Engineer: The target is phage tail assembly chaperone G from Bacillaceae, possibly just one domain of it: MANLKRHTIELITEVKDDGDIVSMTYITTPFIRTDVTYEAMDIAEKMEEQGKDQKEDDDKKPLTNRELFDLLVDFTVKLYNKQFTKKDLLAGLHGPDALKTLQEHVAFVMTGTQSEQNTEMTKKFLERKG

The starting design is a 91-residue minibinder: SAEEERREAESLRREARRFFREMAEELDRLEAAVAAAGGGGSSAALERVRRAKRELRDDRRETARQFEQVGNNPMAVRYIFALVRFRVLML

Where do they meet?

Analyst: The binder's helix 3 lies against a helical target surface that includes A44, M47, E48, L68, L99, Q103, V106, A107, M110 and T111. Its helix 2 meets the target loop around T113 and Q114. Every structure and binding outcome here is a model's prediction rather than a measurement.

Engineer: Each step mutates the binder and is compared with the incumbent, the best design so far. What does R78I do?

Analyst: Predicted affinity falls sharply. On helix 3, R78 forms a salt bridge with target E48, whereas isoleucine only grazes it. Losing that charge pairing is the likely cost.

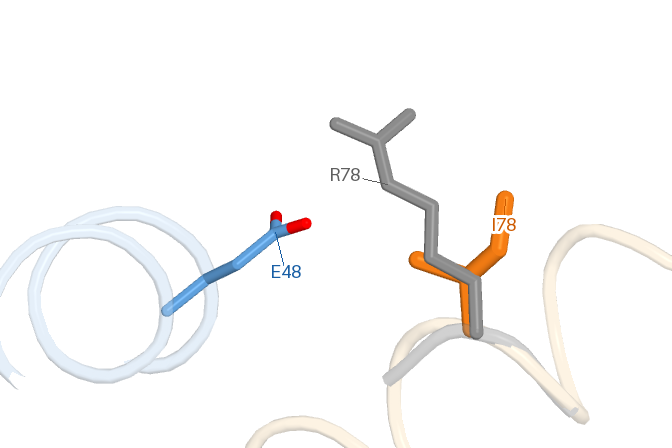
R78I beside target E48, with the old side chain gray, the new one orange and the target's residues blue. The close-ups each come from a single predicted structure, whose polar contacts are dashed; the text follows the consensus of the predictions, so the two can differ.

Engineer: And M90H, at the end of that helix?

Analyst: Predicted binding is essentially unchanged, so the incumbent stays. Methionine touches target N65 and L99, while histidine keeps only N65. Binder F86 also loses L99, suggesting those L99 contacts are dispensable.

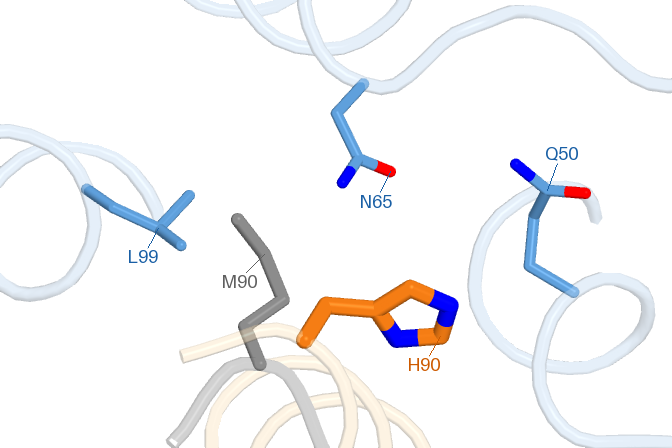
M90H with target Q50, N65 and L99.

Engineer: What about F86M?

Analyst: The calculation strongly disfavors it. F86 nestles among target M47, Q50, L68 and L99, and with methionine the binder cannot be placed reliably. A flexible chain probably fills this largely hydrophobic pocket less well than a flat ring.

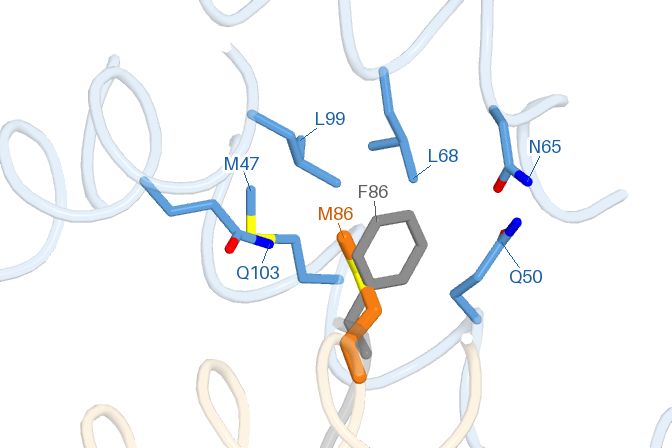
F86M among target M47, Q50, L68 and L99.

Engineer: How does L83V fare?

Analyst: It comes out far behind in the prediction. Leucine rests against target A44, V106 and A107, and its backbone hydrogen-bonds to Q103. Valine leaves the binding mode uncertain, perhaps because it reaches less deeply.

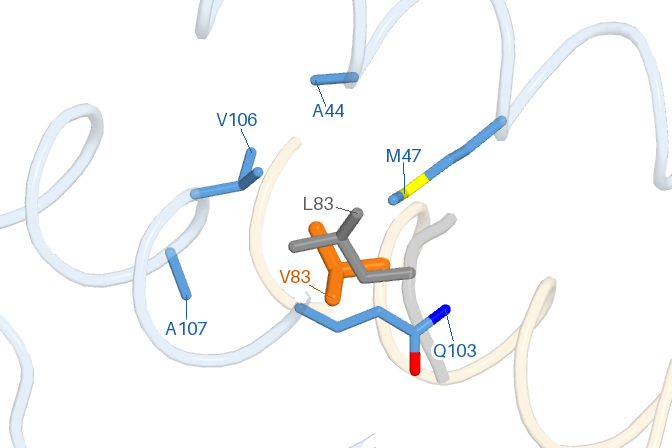
L83V with target A44, Q103, V106 and A107.

Engineer: And E25R+Q66K?

Analyst: Predicted affinity holds about level. Position 25, on helix 1, has no lasting target contact either way. On helix 2, lysine touches target T113 as glutamine does. Binder F86 loses target L99 and binder R87 nears the like-charged target K100, with no evident net cost.

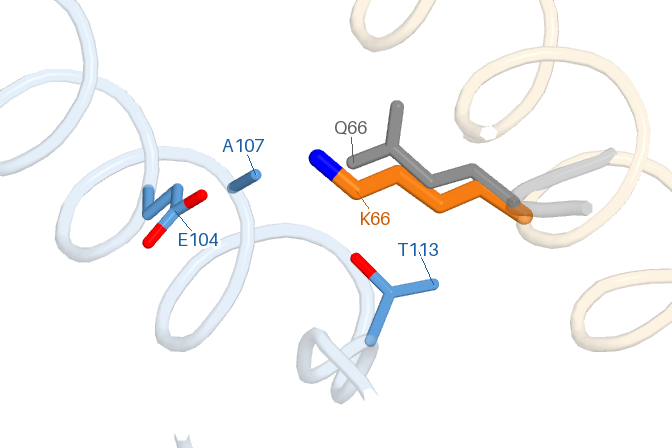
Q66K near target E104, A107 and T113.

Engineer: What happens with F86W?

Analyst: It is predicted to weaken binding greatly. Tryptophan keeps phenylalanine's partners, adds target N65, L72 and Q103, and hydrogen-bonds to N65, while binder L83 loses target A44. Those contacts don't explain the drop, though the larger ring may strain the fit.

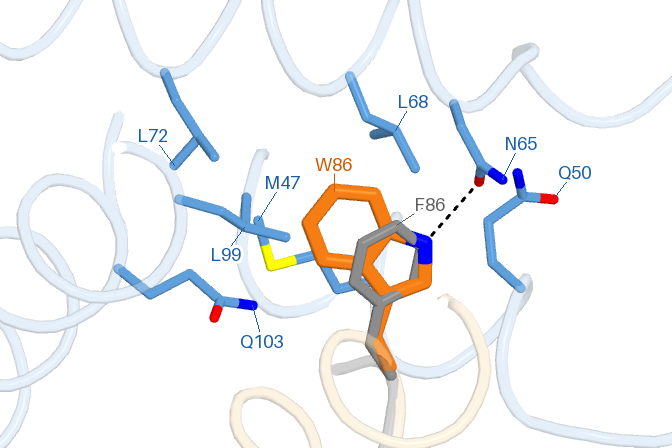
F86W among target M47, N65, L68, L72 and Q103.

Engineer: And Y79I, on helix 3?

Analyst: The calculation favors it, and it becomes the incumbent. Tyrosine touches target A44, E45 and M110, hydrogen-bonding to E45. Isoleucine gives up A44 and E45 and sits against M110 and T111, while binder L83 also leaves A44. A compact hydrophobic group seems to suit this patch better.

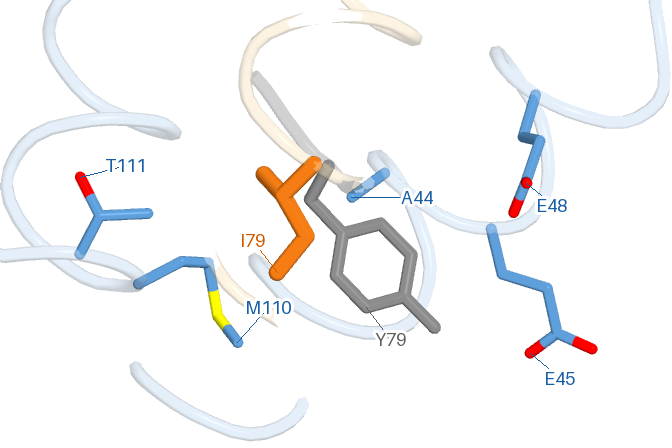
Y79I with target A44, E45, M110 and T111.

Engineer: With I79 carried forward, what does M75R+A82R do?

Analyst: Predicted binding is greatly reduced, and no dependable arrangement emerges. In the incumbent, M75 skims target M110 and A82 lies against target E48. Arginine could pair with that glutamate but may lack room. Either mutation could be responsible.

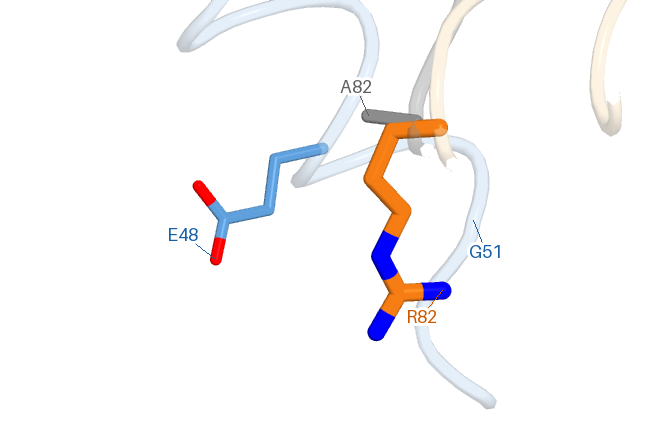
A82R near target E48 and G51.

Engineer: What about R87E?

Analyst: Predicted affinity drops steeply. Arginine lies along target L99 and K100 and hydrogen-bonds to Q103. Glutamate retains only K100, and binder Q66 loses a hydrogen bond to target T113. An opposite charge near K100 apparently cannot replace arginine's reach and hydrogen bonding.

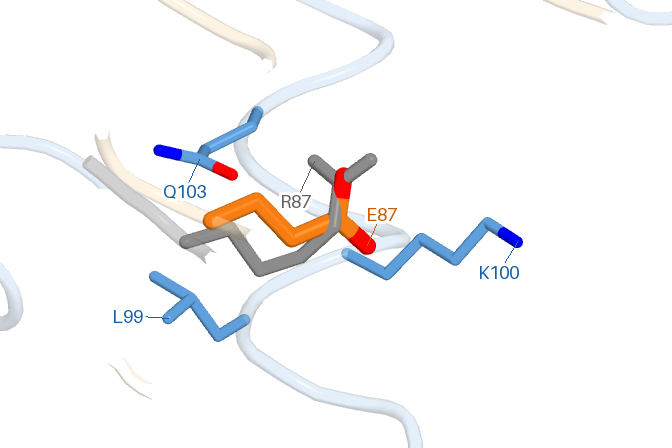
R87E with target L99, K100 and Q103.

Engineer: And Q66R+L83I?

Analyst: The pair is heavily disfavored by the calculation. R66 trades the hydrogen bond to target T113 for a salt bridge with E104, and I83 touches target M47, Q103, V106 and A107 without the backbone bond to Q103. The binder also loses its D59 salt bridge to target K100 and its Q69 bond to target Q114. The interface appears to shift, but neither mutation is isolated.

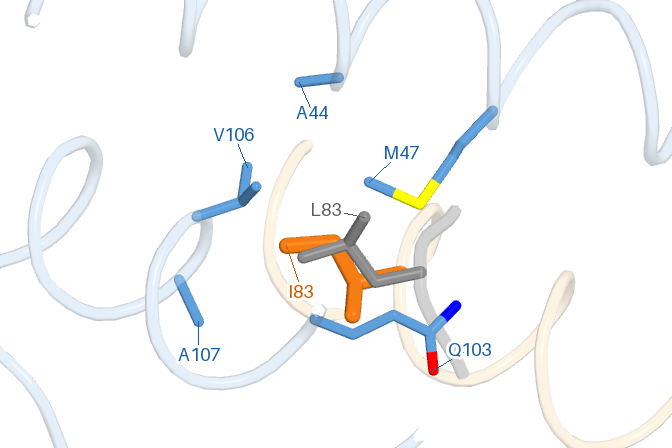
L83I with target M47, Q103, V106 and A107.

Engineer: How about R65A, on helix 2?

Analyst: Predicted binding stays much the same. Arginine touches target E116 and alanine makes no lasting contact, so that interaction probably contributes little. The incumbent keeps R65.

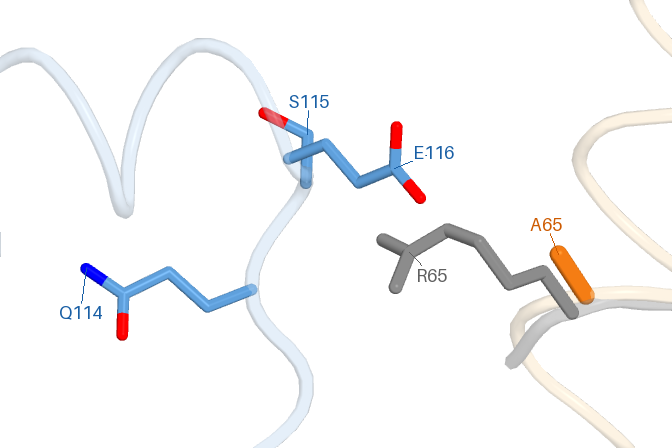
R65A near target Q114, S115 and E116.

Engineer: What does Q66R+I79R give?

Analyst: A large fall in predicted affinity, with no trustworthy placement. The mutations replace a hydrogen-bonding partner of target T113 and the hydrophobic group against target M110 and T111. Charge beside methionine is a plausible problem, but R66 may contribute.

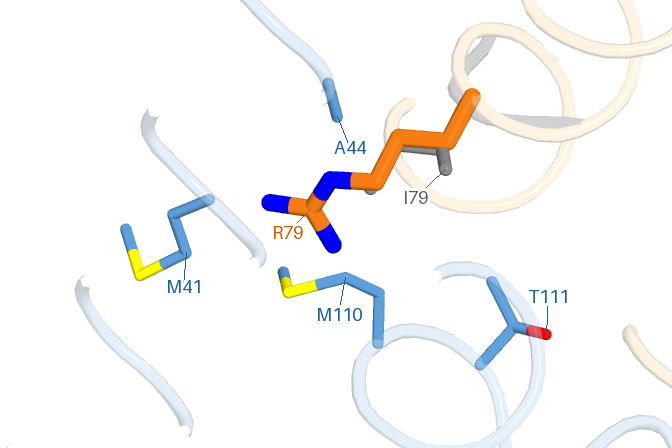
I79R laid onto the earlier design's pose, with target M41, A44, M110 and T111.

Engineer: And I79N+R87Q?

Analyst: It ends up far behind in the prediction, and the docking is uncertain. Asparagine puts a polar group where isoleucine meets target M110 and T111. Glutamine is shorter than the arginine that reaches target L99, K100 and Q103. Either change, or both, could matter.

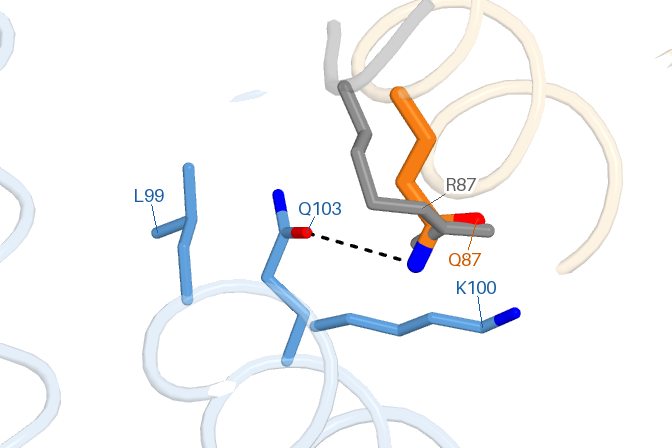
R87Q with target L99, K100 and Q103.

Engineer: What about V70F, on helix 2?

Analyst: It is predicted to weaken binding severely. Valine just brushes target T111 and T113, and phenylalanine yields no reliable complex. A light contact need not mean there is space for a ring.

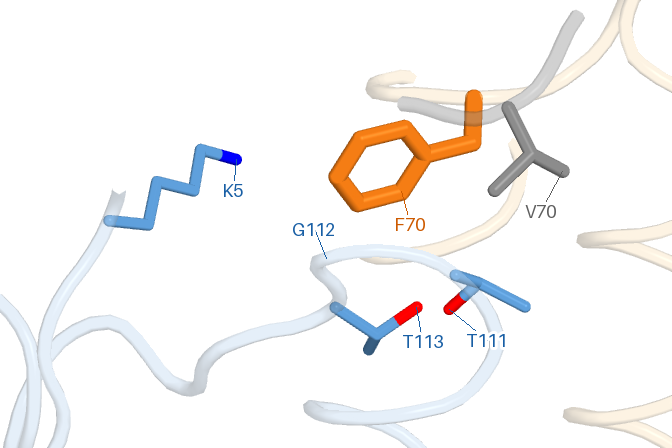
V70F near target T111, G112 and T113.

Engineer: And Q69E+L89Q?

Analyst: Predicted affinity rises, making this the incumbent. On helix 2, E69 keeps target T113 and exchanges glutamine's hydrogen bond to the Q114 backbone for a salt bridge with target K5. On helix 3, L89 has no stable partner, but Q89 hydrogen-bonds to the backbone of target G51. Binder R85 gains target K52, while F86 loses target L99. Both new polar links may help, and their shares are unknown.

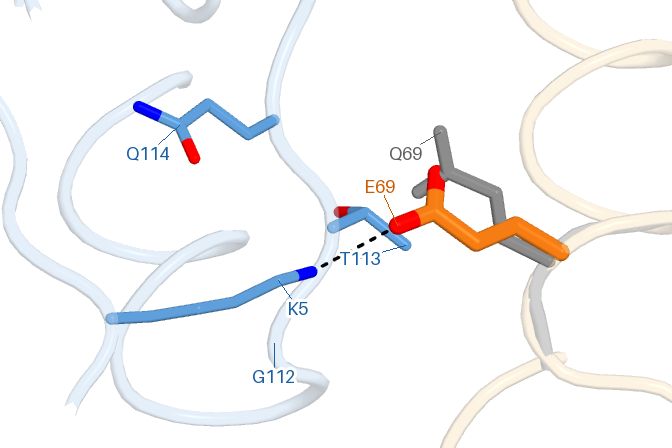
Q69E with target K5, T113 and Q114.

Engineer: Carrying I79, E69 and Q89, how does R78I+I79T do?

Analyst: Predicted binding is reduced. I78 touches target E48 without a salt bridge, and T79 keeps target M110 and T111 with a more polar side chain. The lost bridge fits the earlier R78I result, but the background differs, so threonine's effect is unclear.

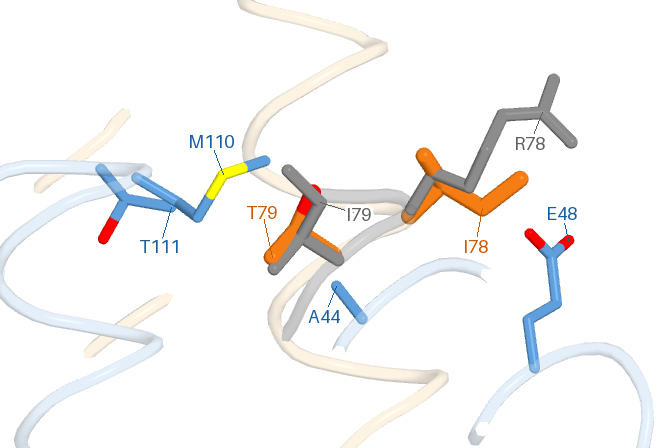
R78I+I79T with target E48, M110 and T111.

Engineer: And I80N+A82S, both on helix 3?

Analyst: The calculation disfavors them by a wide margin. I80 lightly contacts target T111 and T113, whereas asparagine hydrogen-bonds to T111. Serine meets target E48 as alanine does. Binder Q66 loses its bond to target T113, and binder R85 loses target K52. Burying polar groups may cost more than the new bond returns.

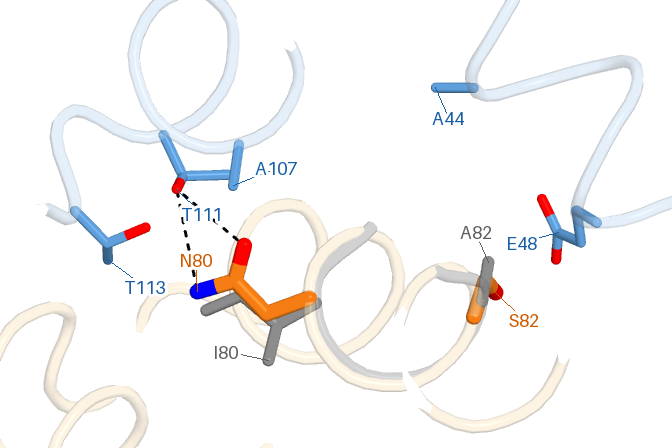
I80N+A82S with target E48, A107, T111 and T113.

Engineer: What does L83A do?

Analyst: Predicted affinity plunges. Leucine in the incumbent contacts target M47, Q103, V106 and A107, and alanine gives no convincing bound arrangement. As with valine, a shorter side chain probably leaves this hollow underfilled.

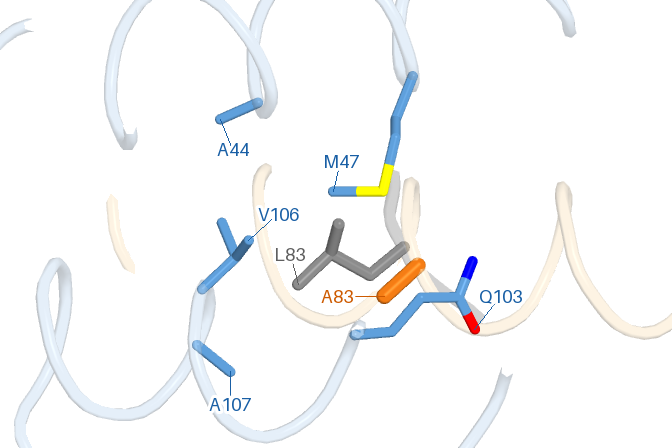
L83A with target M47, Q103, V106 and A107.

Engineer: And Q66K+I80L?

Analyst: It comes out about even in the prediction, so the incumbent stays. K66 touches target T113 without the hydrogen bond, and L80 settles against target T111. Binder E62 gains target S115 and binder R65 bridges to target E116, while binder R87 approaches the like charge of target K100. These changes may cancel, or each may matter little.

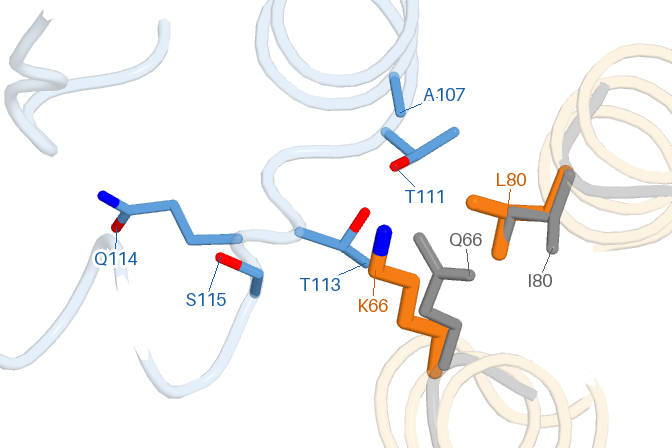
Q66K+I80L with target T111, T113 and S115.

Engineer: Which design is best overall?

Analyst: The one carrying Y79I+Q69E+L89Q. Its predicted binding is greatly improved over the start, and its interface is modelled with confidence: SAEEERREAESLRREARRFFREMAEELDRLEAAVAAAGGGGSSAALERVRRAKRELRDDRRETARQFEEVGNNPMAVRIIFALVRFRVQML

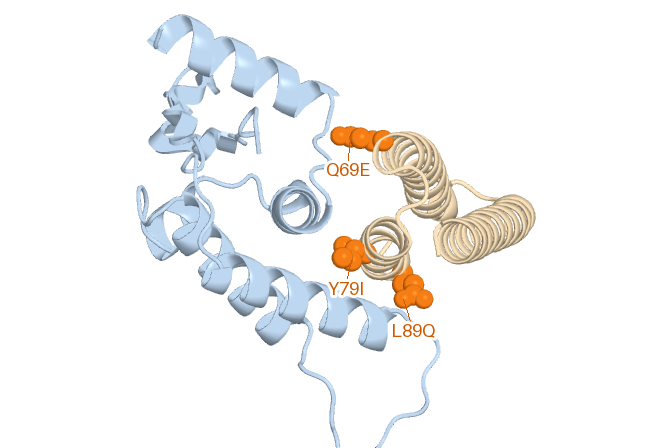
The whole final complex, with the target pale blue, the binder pale orange and the side chains that differ from the start as orange spheres.

Engineer: What does this target want from a binder?

Analyst: The predictions favor closely fitted hydrophobic side chains on helix 3: leucine at 83 against target V106 and A107, phenylalanine at 86 against M47 and L68, and isoleucine at 79 against M110 and T111. Around them, they favor arginine at 78 for target E48 and at 87 for target Q103. Glutamate at 69 and glutamine at 89, reaching target K5 and G51, are favored as a pair. Binder positions 65 and 90 tolerate the changes tried, as does 66 with lysine.

The predictions argue against shortening L83, making F86 bulkier or more flexible, removing the positive charge at 78, reversing it at 87, or putting a ring at 70. Combinations with polar or charged residues at 79, 80 or 82 also fall behind, though individual blame is uncertain. Fit appears to matter more than extra contacts, so the predictions favor preserving the hydrophobic center and adding polar partners at its edges.